Mutations at the interface between a nanobody and PhnN

The nanobody covers a glycine-rich loop of its target, the neighbouring helices and a flanking stretch rich in arginine. The target is the phosphonate metabolism protein PhnN, a 1,5-bisphosphokinase from Candidatus Lokiarchaeota. All structures and binding effects here are computed, not measured, and may be mistaken.

Target sequence: MSRLFLIVGNSGSGKDSLIWEVQKNFPKDMKSIKVPKRVITRPPSPETEDFESADESTFLKIKEKGGFALDWHIYNLYYGVRKNIEEWLAEGHPVLINVSRKIIDMARDRYPDLRVIFVKVPYEITAQRIKERGRENEEKMKARLERARKNQDFPSADFTVDNSGDLETAGQILMDYIISEVKQAEKQ

Starting nanobody: QVQLVESGGGLVQAGDSLRLSCAASGRTFILVEMGWFRQAPGKERERVASIELPTLETDYADSVKGRFTISRDNAKRTLYLQMNTLKPEDTAVYYCAAWDDLLRRYWGQGTQVTVSS

Numbering is sequential along each chain. Every round mutates the incumbent, the best design so far, which is initially the starting nanobody.

Round 1. Asp101 to Val, in CDR3, is predicted to be damaging. The aspartate lies against target Gly14 and hydrogen-bonds to Ser17 and the loop backbone, despite the like charge of target Asp16. The variant has no reliable pose, plausibly because valine's side chain cannot accept hydrogen bonds.

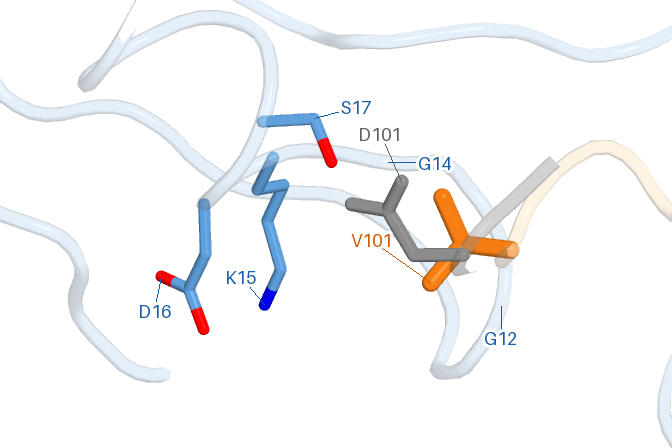
Asp101 to Val beside target Gly14, Asp16 and Ser17, with the old side chain gray, the new one orange and target residues blue. These views use one predicted model apiece and draw its polar contacts as dashes; some don't hold up in repeat predictions, and the text doesn't count them.

Round 2. Phe29 to Leu and Val32 to Ile in CDR1, with Leu103 to Tyr in CDR3, leave predicted binding unchanged. Tyrosine keeps leucine's contacts with target Gly12, Arg129, Ile130 and Arg133 and adds a hydrogen bond to Ser11. Position 29 loses target Trp20, perhaps offsetting that gain, while position 32 still only grazes Arg133.

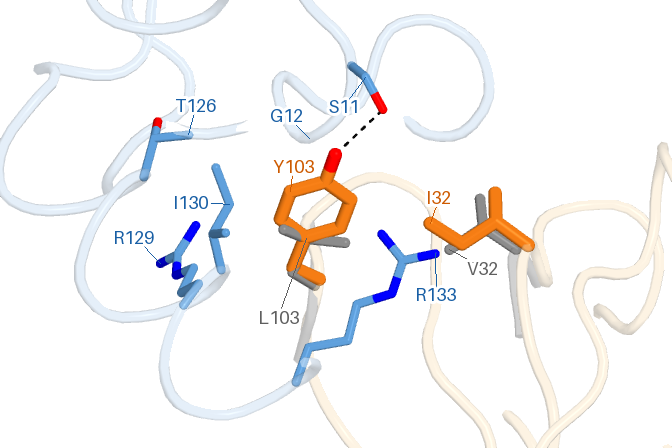
Leu103 to Tyr and Val32 to Ile, with target Ser11, Arg129, Ile130 and Arg133.

Round 3. Leu56 to Tyr in CDR2 and Leu102 to Glu in CDR3 come out behind in the prediction. Leu56 only brushes target Glu47, whereas Leu102 rests against Ser13 and Gly14 and bonds through its backbone to Arg129. The variant cannot be placed reliably, and neither mutation can be singled out.

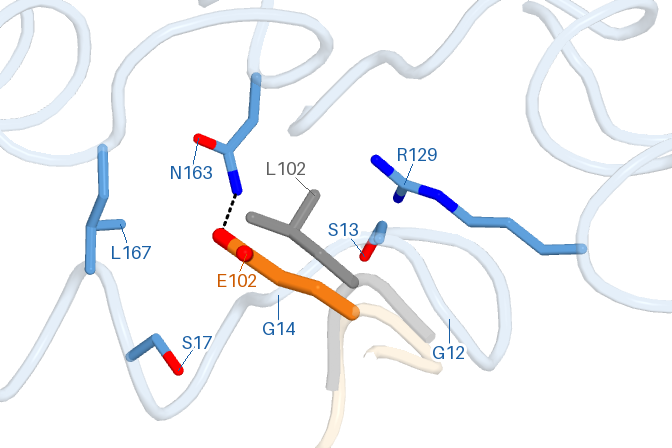
Leu102 to Glu near target Ser13, Gly14 and Arg129.

Round 4. Phe29 to Val, with Arg104 to Glu in CDR3, is expected to reduce affinity. Phe29 leans on target Trp20, and Arg104 makes slight contact with Arg129. Glutamate might seem suited to that positive neighbour, but the pair yields no dependable pose to show what either mutation does.

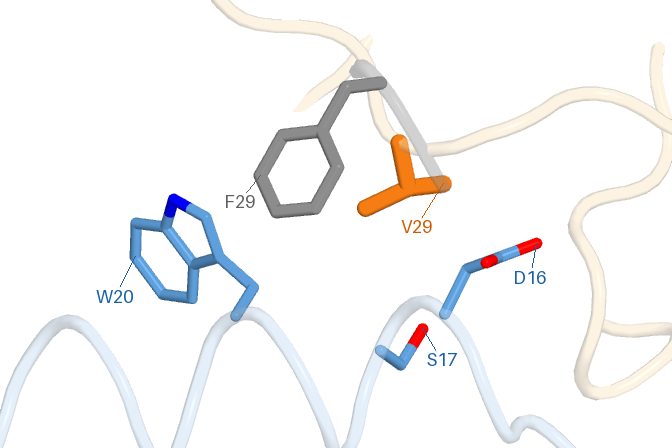
Phe29 to Val beside target Asp16, Ser17 and Trp20.

Round 5. With Pro54 to Glu in CDR2, and Asp101 to Glu and Arg105 to Gln in CDR3, predicted binding is reduced. Pro54 contacts target Arg42, and Arg105 grazes Glu132. The new pose is uncertain, but Asp101 has the most hydrogen bonds to lose.

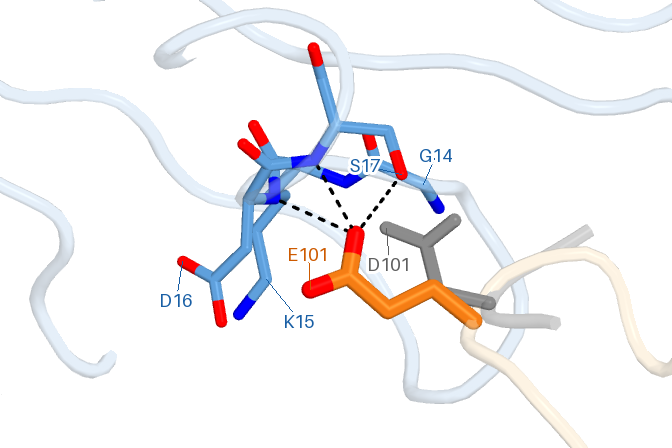
Asp101 to Glu with target Gly14, Lys15, Asp16 and Ser17.

Round 6. Leu102 to Phe alone is predicted to be damaging. Leucine sits against target Ser13 and Gly14, and no trustworthy pose emerges with phenylalanine. There may be too little room beside this loop for an aromatic ring.

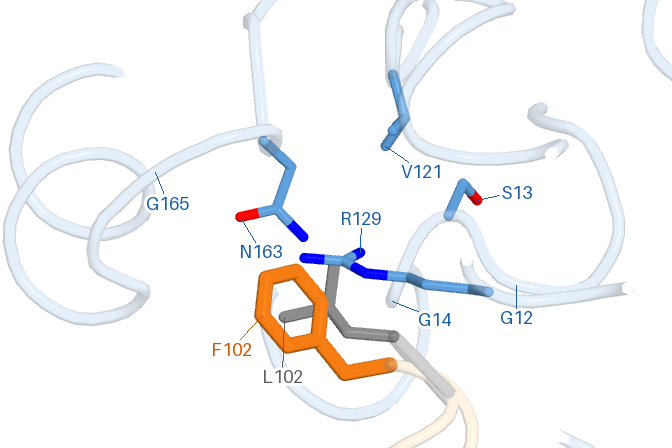
Leu102 to Phe among target Ser13, Gly14, Val121 and Arg129.

Round 7. Val32 to Ile, Asp101 to Phe and Leu102 to Phe together come out behind in the prediction. The pose is unresolved. The set repeats the mutation of round 6 and removes the carboxylate that bonds to the target's glycine-rich loop, so either could account for the loss.

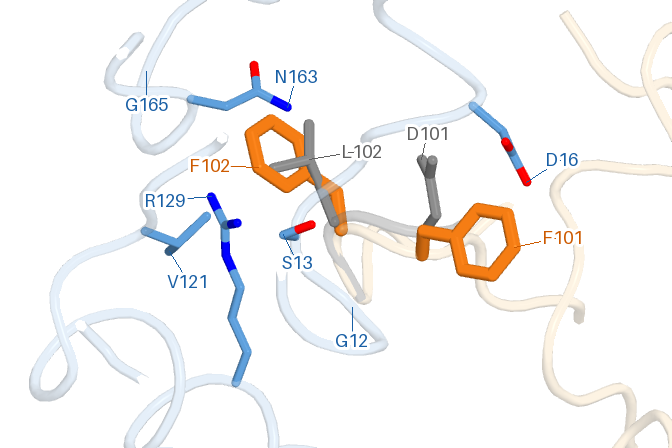
Asp101 to Phe and Leu102 to Phe near target Ser13, Asp16 and Arg129.

Round 8. Asp101 to Glu, now alone, is expected to reduce affinity. The charge is preserved, yet the variant has no convincing pose. Hydrogen bonding to target Asp16 and Ser17 appears to depend on aspartate's exact reach, and this mutation could suffice to explain round 5.

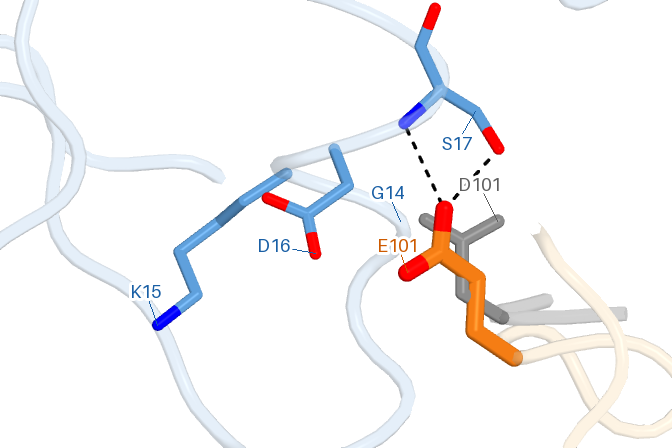
Asp101 to Glu against target Gly14 through Ser17.

Round 9. Predicted binding is reduced by Leu53 to Glu in CDR2 combined with Leu103 to Pro. Leu53 skims target Glu47, while Leu103 fits against Gly12, Arg129, Ile130 and Arg133. Charge repulsion near Glu47 or a distorted CDR3 could be responsible, but the pose is too uncertain to tell.

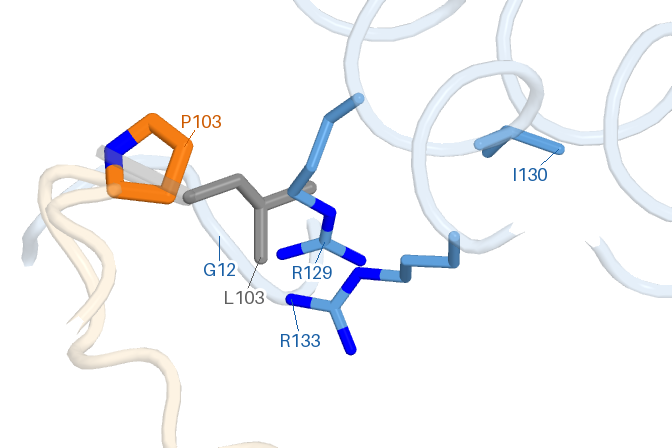
Leu103 to Pro with target Gly12, Arg129, Ile130 and Arg133.

Round 10. Val32 to Ile with Pro54 to Gln is predicted to be tolerated, without gain. The original residues lie by target Arg133 and Arg42, respectively. The variant lacks a reliable pose, so the tie is weak evidence.

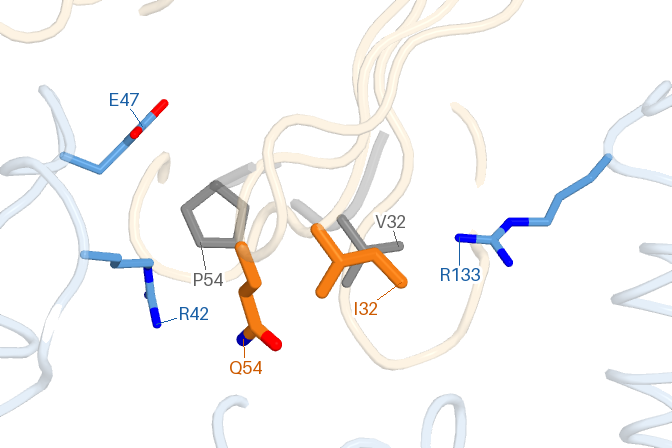
Pro54 to Gln and Val32 to Ile, with target Arg42, Glu47 and Arg133.

Round 11. Trp99 to Tyr, in CDR3, leaves predicted binding unchanged. Either ring lies against target Arg133, and tyrosine adds a hydrogen bond to its backbone. Elsewhere, nanobody Arg27 loses its salt bridge to target Glu21, which may cancel the benefit.

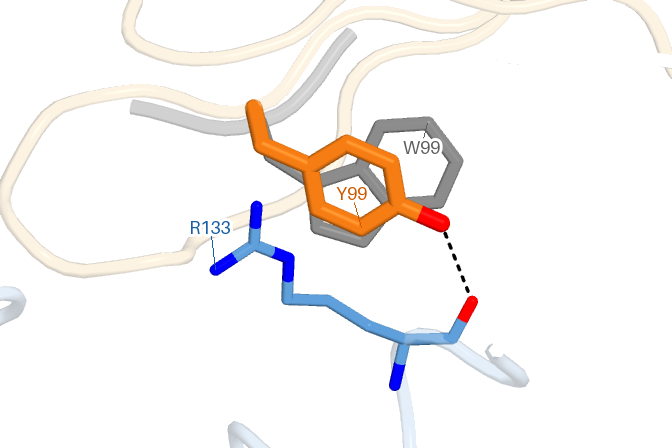
Trp99 to Tyr beside target Arg133.

Round 12. Pro54 to Ala comes out level in the prediction. As in round 10, this suggests that proline's contact with target Arg42 contributes little, although the pose is again doubtful. The starting nanobody remains the incumbent.

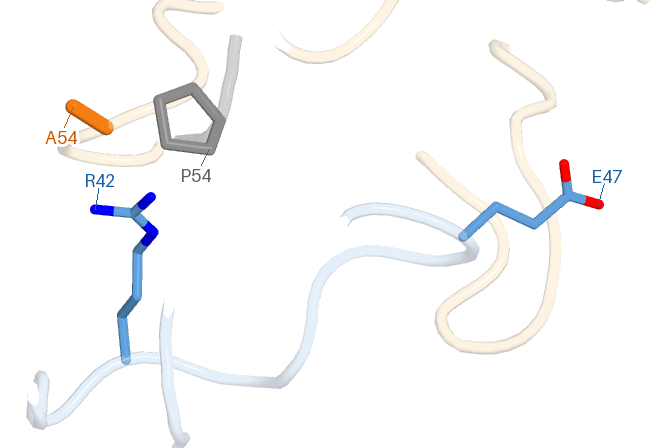
Pro54 to Ala near target Arg42 and Glu47.

Round 13. Glu33 to Asp in CDR1, with Leu102 to Ala, is expected to enhance affinity greatly, and the variant becomes the incumbent. Aspartate keeps the salt bridge to target Arg133 and adds another to Arg135. Alanine gives up contact with target Ser13 and Gly14 but retains the backbone bond to Arg129.

Nanobody Asp101 now also rests against target Asp16, Arg104 bonds to the backbone of target Asn163, and Leu103 loses target Gly12. A smaller residue at 102 may let CDR3 settle differently, but neither mutation is tested alone.

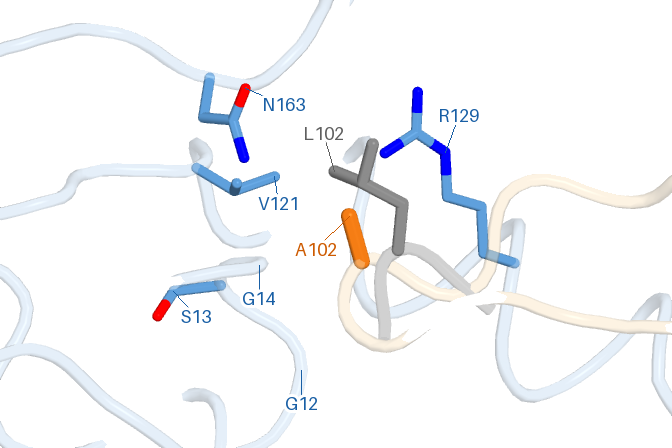
Leu102 to Ala among target Ser13, Gly14, Arg129 and Asn163.

Round 14. Leu56 to Asn and Asp59 to Gln in CDR2, with Arg104 to His, are predicted to be damaging. Histidine bonds to target Arg129 but forfeits arginine's hydrogen bonds to Asn163 and Gly165 and its contact with Leu167. Nanobody Asp101 also loses its bond to the backbone of target Lys15. These losses apparently outweigh the contacts that nanobody Gln59 and Glu52 gain with target Arg135. Position 56 still only brushes target Glu47.

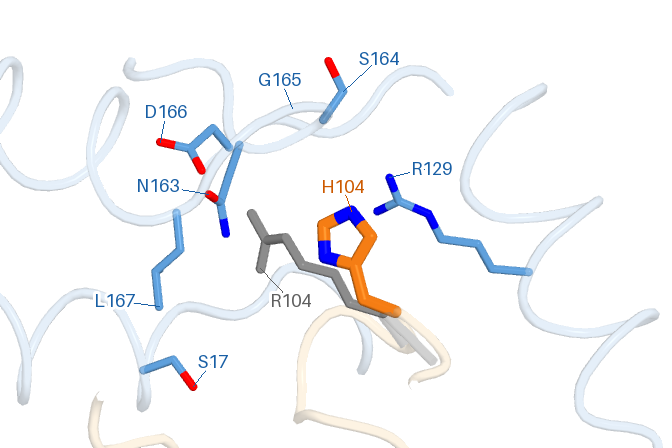
Arg104 to His with target Arg129, Asn163, Gly165 and Leu167.

Round 15. Phe29 to Glu and Ile30 to Thr in CDR1, with Leu103 to Tyr, come out ahead in the prediction and are carried forward. Glutamate stays against target Trp20 and hydrogen-bonds to it, while threonine contacts Asp16 as well as Ser17. Tyrosine keeps target Arg129 and Ile130, reaches Gly12 and Arg133, and bonds to Arg144. Nanobody Arg27 gains a bond to target Ser17. The same tyrosine features in the tie of round 2, so its benefit may depend on the accompanying mutations.

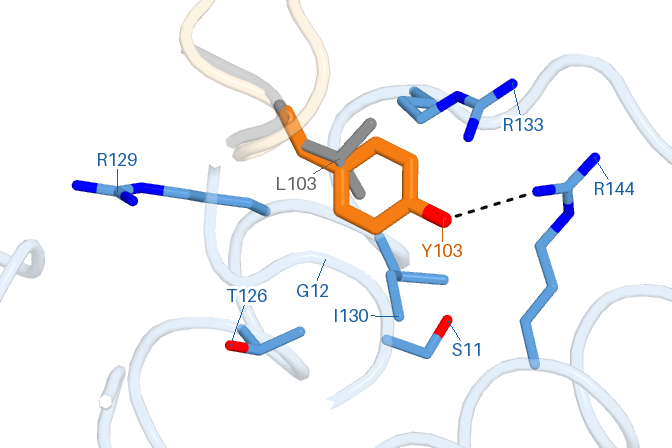
Leu103 to Tyr with target Gly12, Arg129, Ile130, Arg133 and Arg144.

Round 16. Leu56 to Gly is predicted to be tolerated, and the incumbent stands. Leucine now rests against target Glu47, whereas glycine makes no persistent contact. This pairing of a hydrophobic side chain with an acidic one seems dispensable.

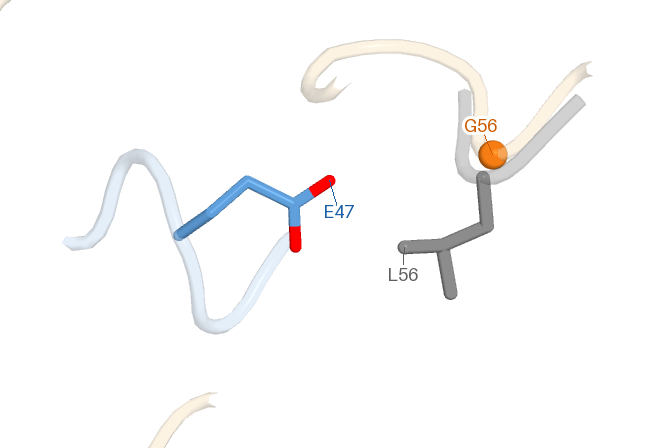
Leu56 to Gly beside target Glu47.

Round 17. With Pro54 to Arg, predicted binding is improved, giving a new incumbent. Proline by now has no stable partner, while arginine reaches target Thr48, despite approaching the like charge of Arg42. Nanobody Asp33 gains a salt bridge to target Arg144, and Tyr103 loses contact with target Arg133. The benefit may come from arginine's reach or from this wider adjustment.

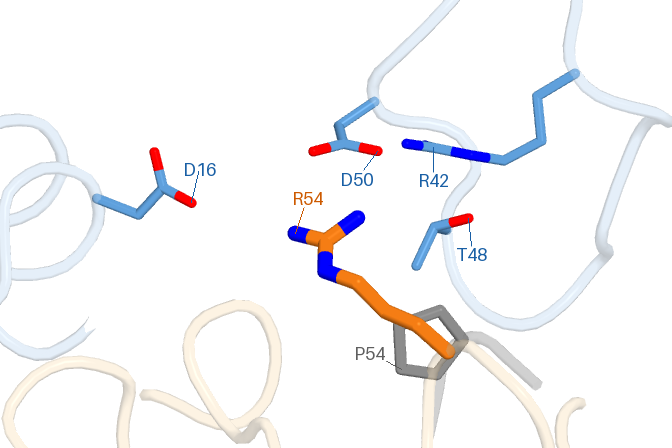
Pro54 to Arg near target Asp16, Arg42, Thr48 and Asp50.

Round 18. Asp100 to Glu, in CDR3, comes out behind in the prediction. The longer side chain turns a glancing contact with target Ser17 into a hydrogen bond, and nanobody Tyr103 regains target Arg133. However, nanobody Asp33 loses its packing against Arg133 and its salt bridge to target Arg144, which probably costs more.

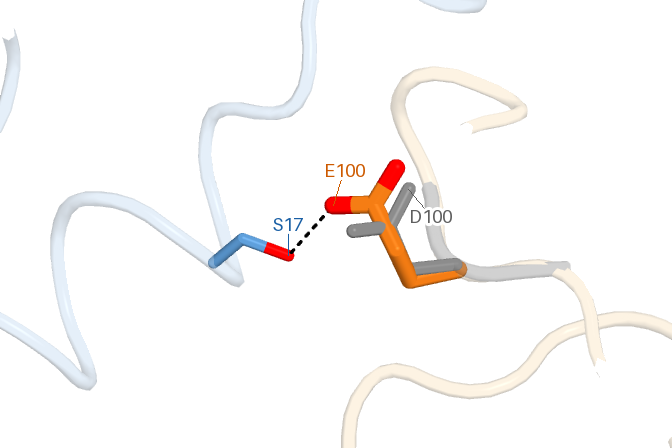
Asp100 to Glu beside target Ser17.

The best design is that of round 17, carrying Glu29, Thr30, Asp33, Arg54, Ala102 and Tyr103. Its predicted binding is far better than that of the start, and its modelled interface is confident.

Final nanobody: QVQLVESGGGLVQAGDSLRLSCAASGRTETLVDMGWFRQAPGKERERVASIELRTLETDYADSVKGRFTISRDNAKRTLYLQMNTLKPEDTAVYYCAAWDDAYRRYWGQGTQVTVSS

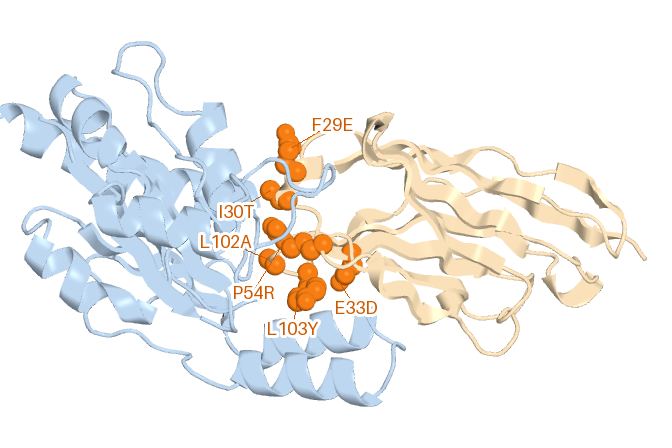
The final complex, with the target pale blue, the nanobody pale orange and side chains that differ from the start as orange spheres.

The predictions favor a CDR3 fitted closely to the target's glycine-rich loop. That means aspartate at nanobody position 101, bonding to target Gly14 through Ser17, and a small residue at 102, whose backbone bonds to target Arg129. They also favor leucine or tyrosine at 103 against target Ile130, arginine at 104 reaching target Asn163 and Gly165, and an aromatic ring at 99 against target Arg133.

Around this core, the preferred design meets positive target residues with acids: Asp33 pairs with target Arg133 and Arg144, Glu52 with Arg144, and Glu57 with Lys140. Nanobody Arg27 and Thr30 cover target Ser17 and Trp20, and Arg54 reaches target Thr48. Support for positions 29, 30, 33, 103 and 104, and for alanine at 102, comes only from combined mutations. The predictions argue against replacing Asp101, even with glutamate, placing a bulky ring at 102, or lengthening Asp100.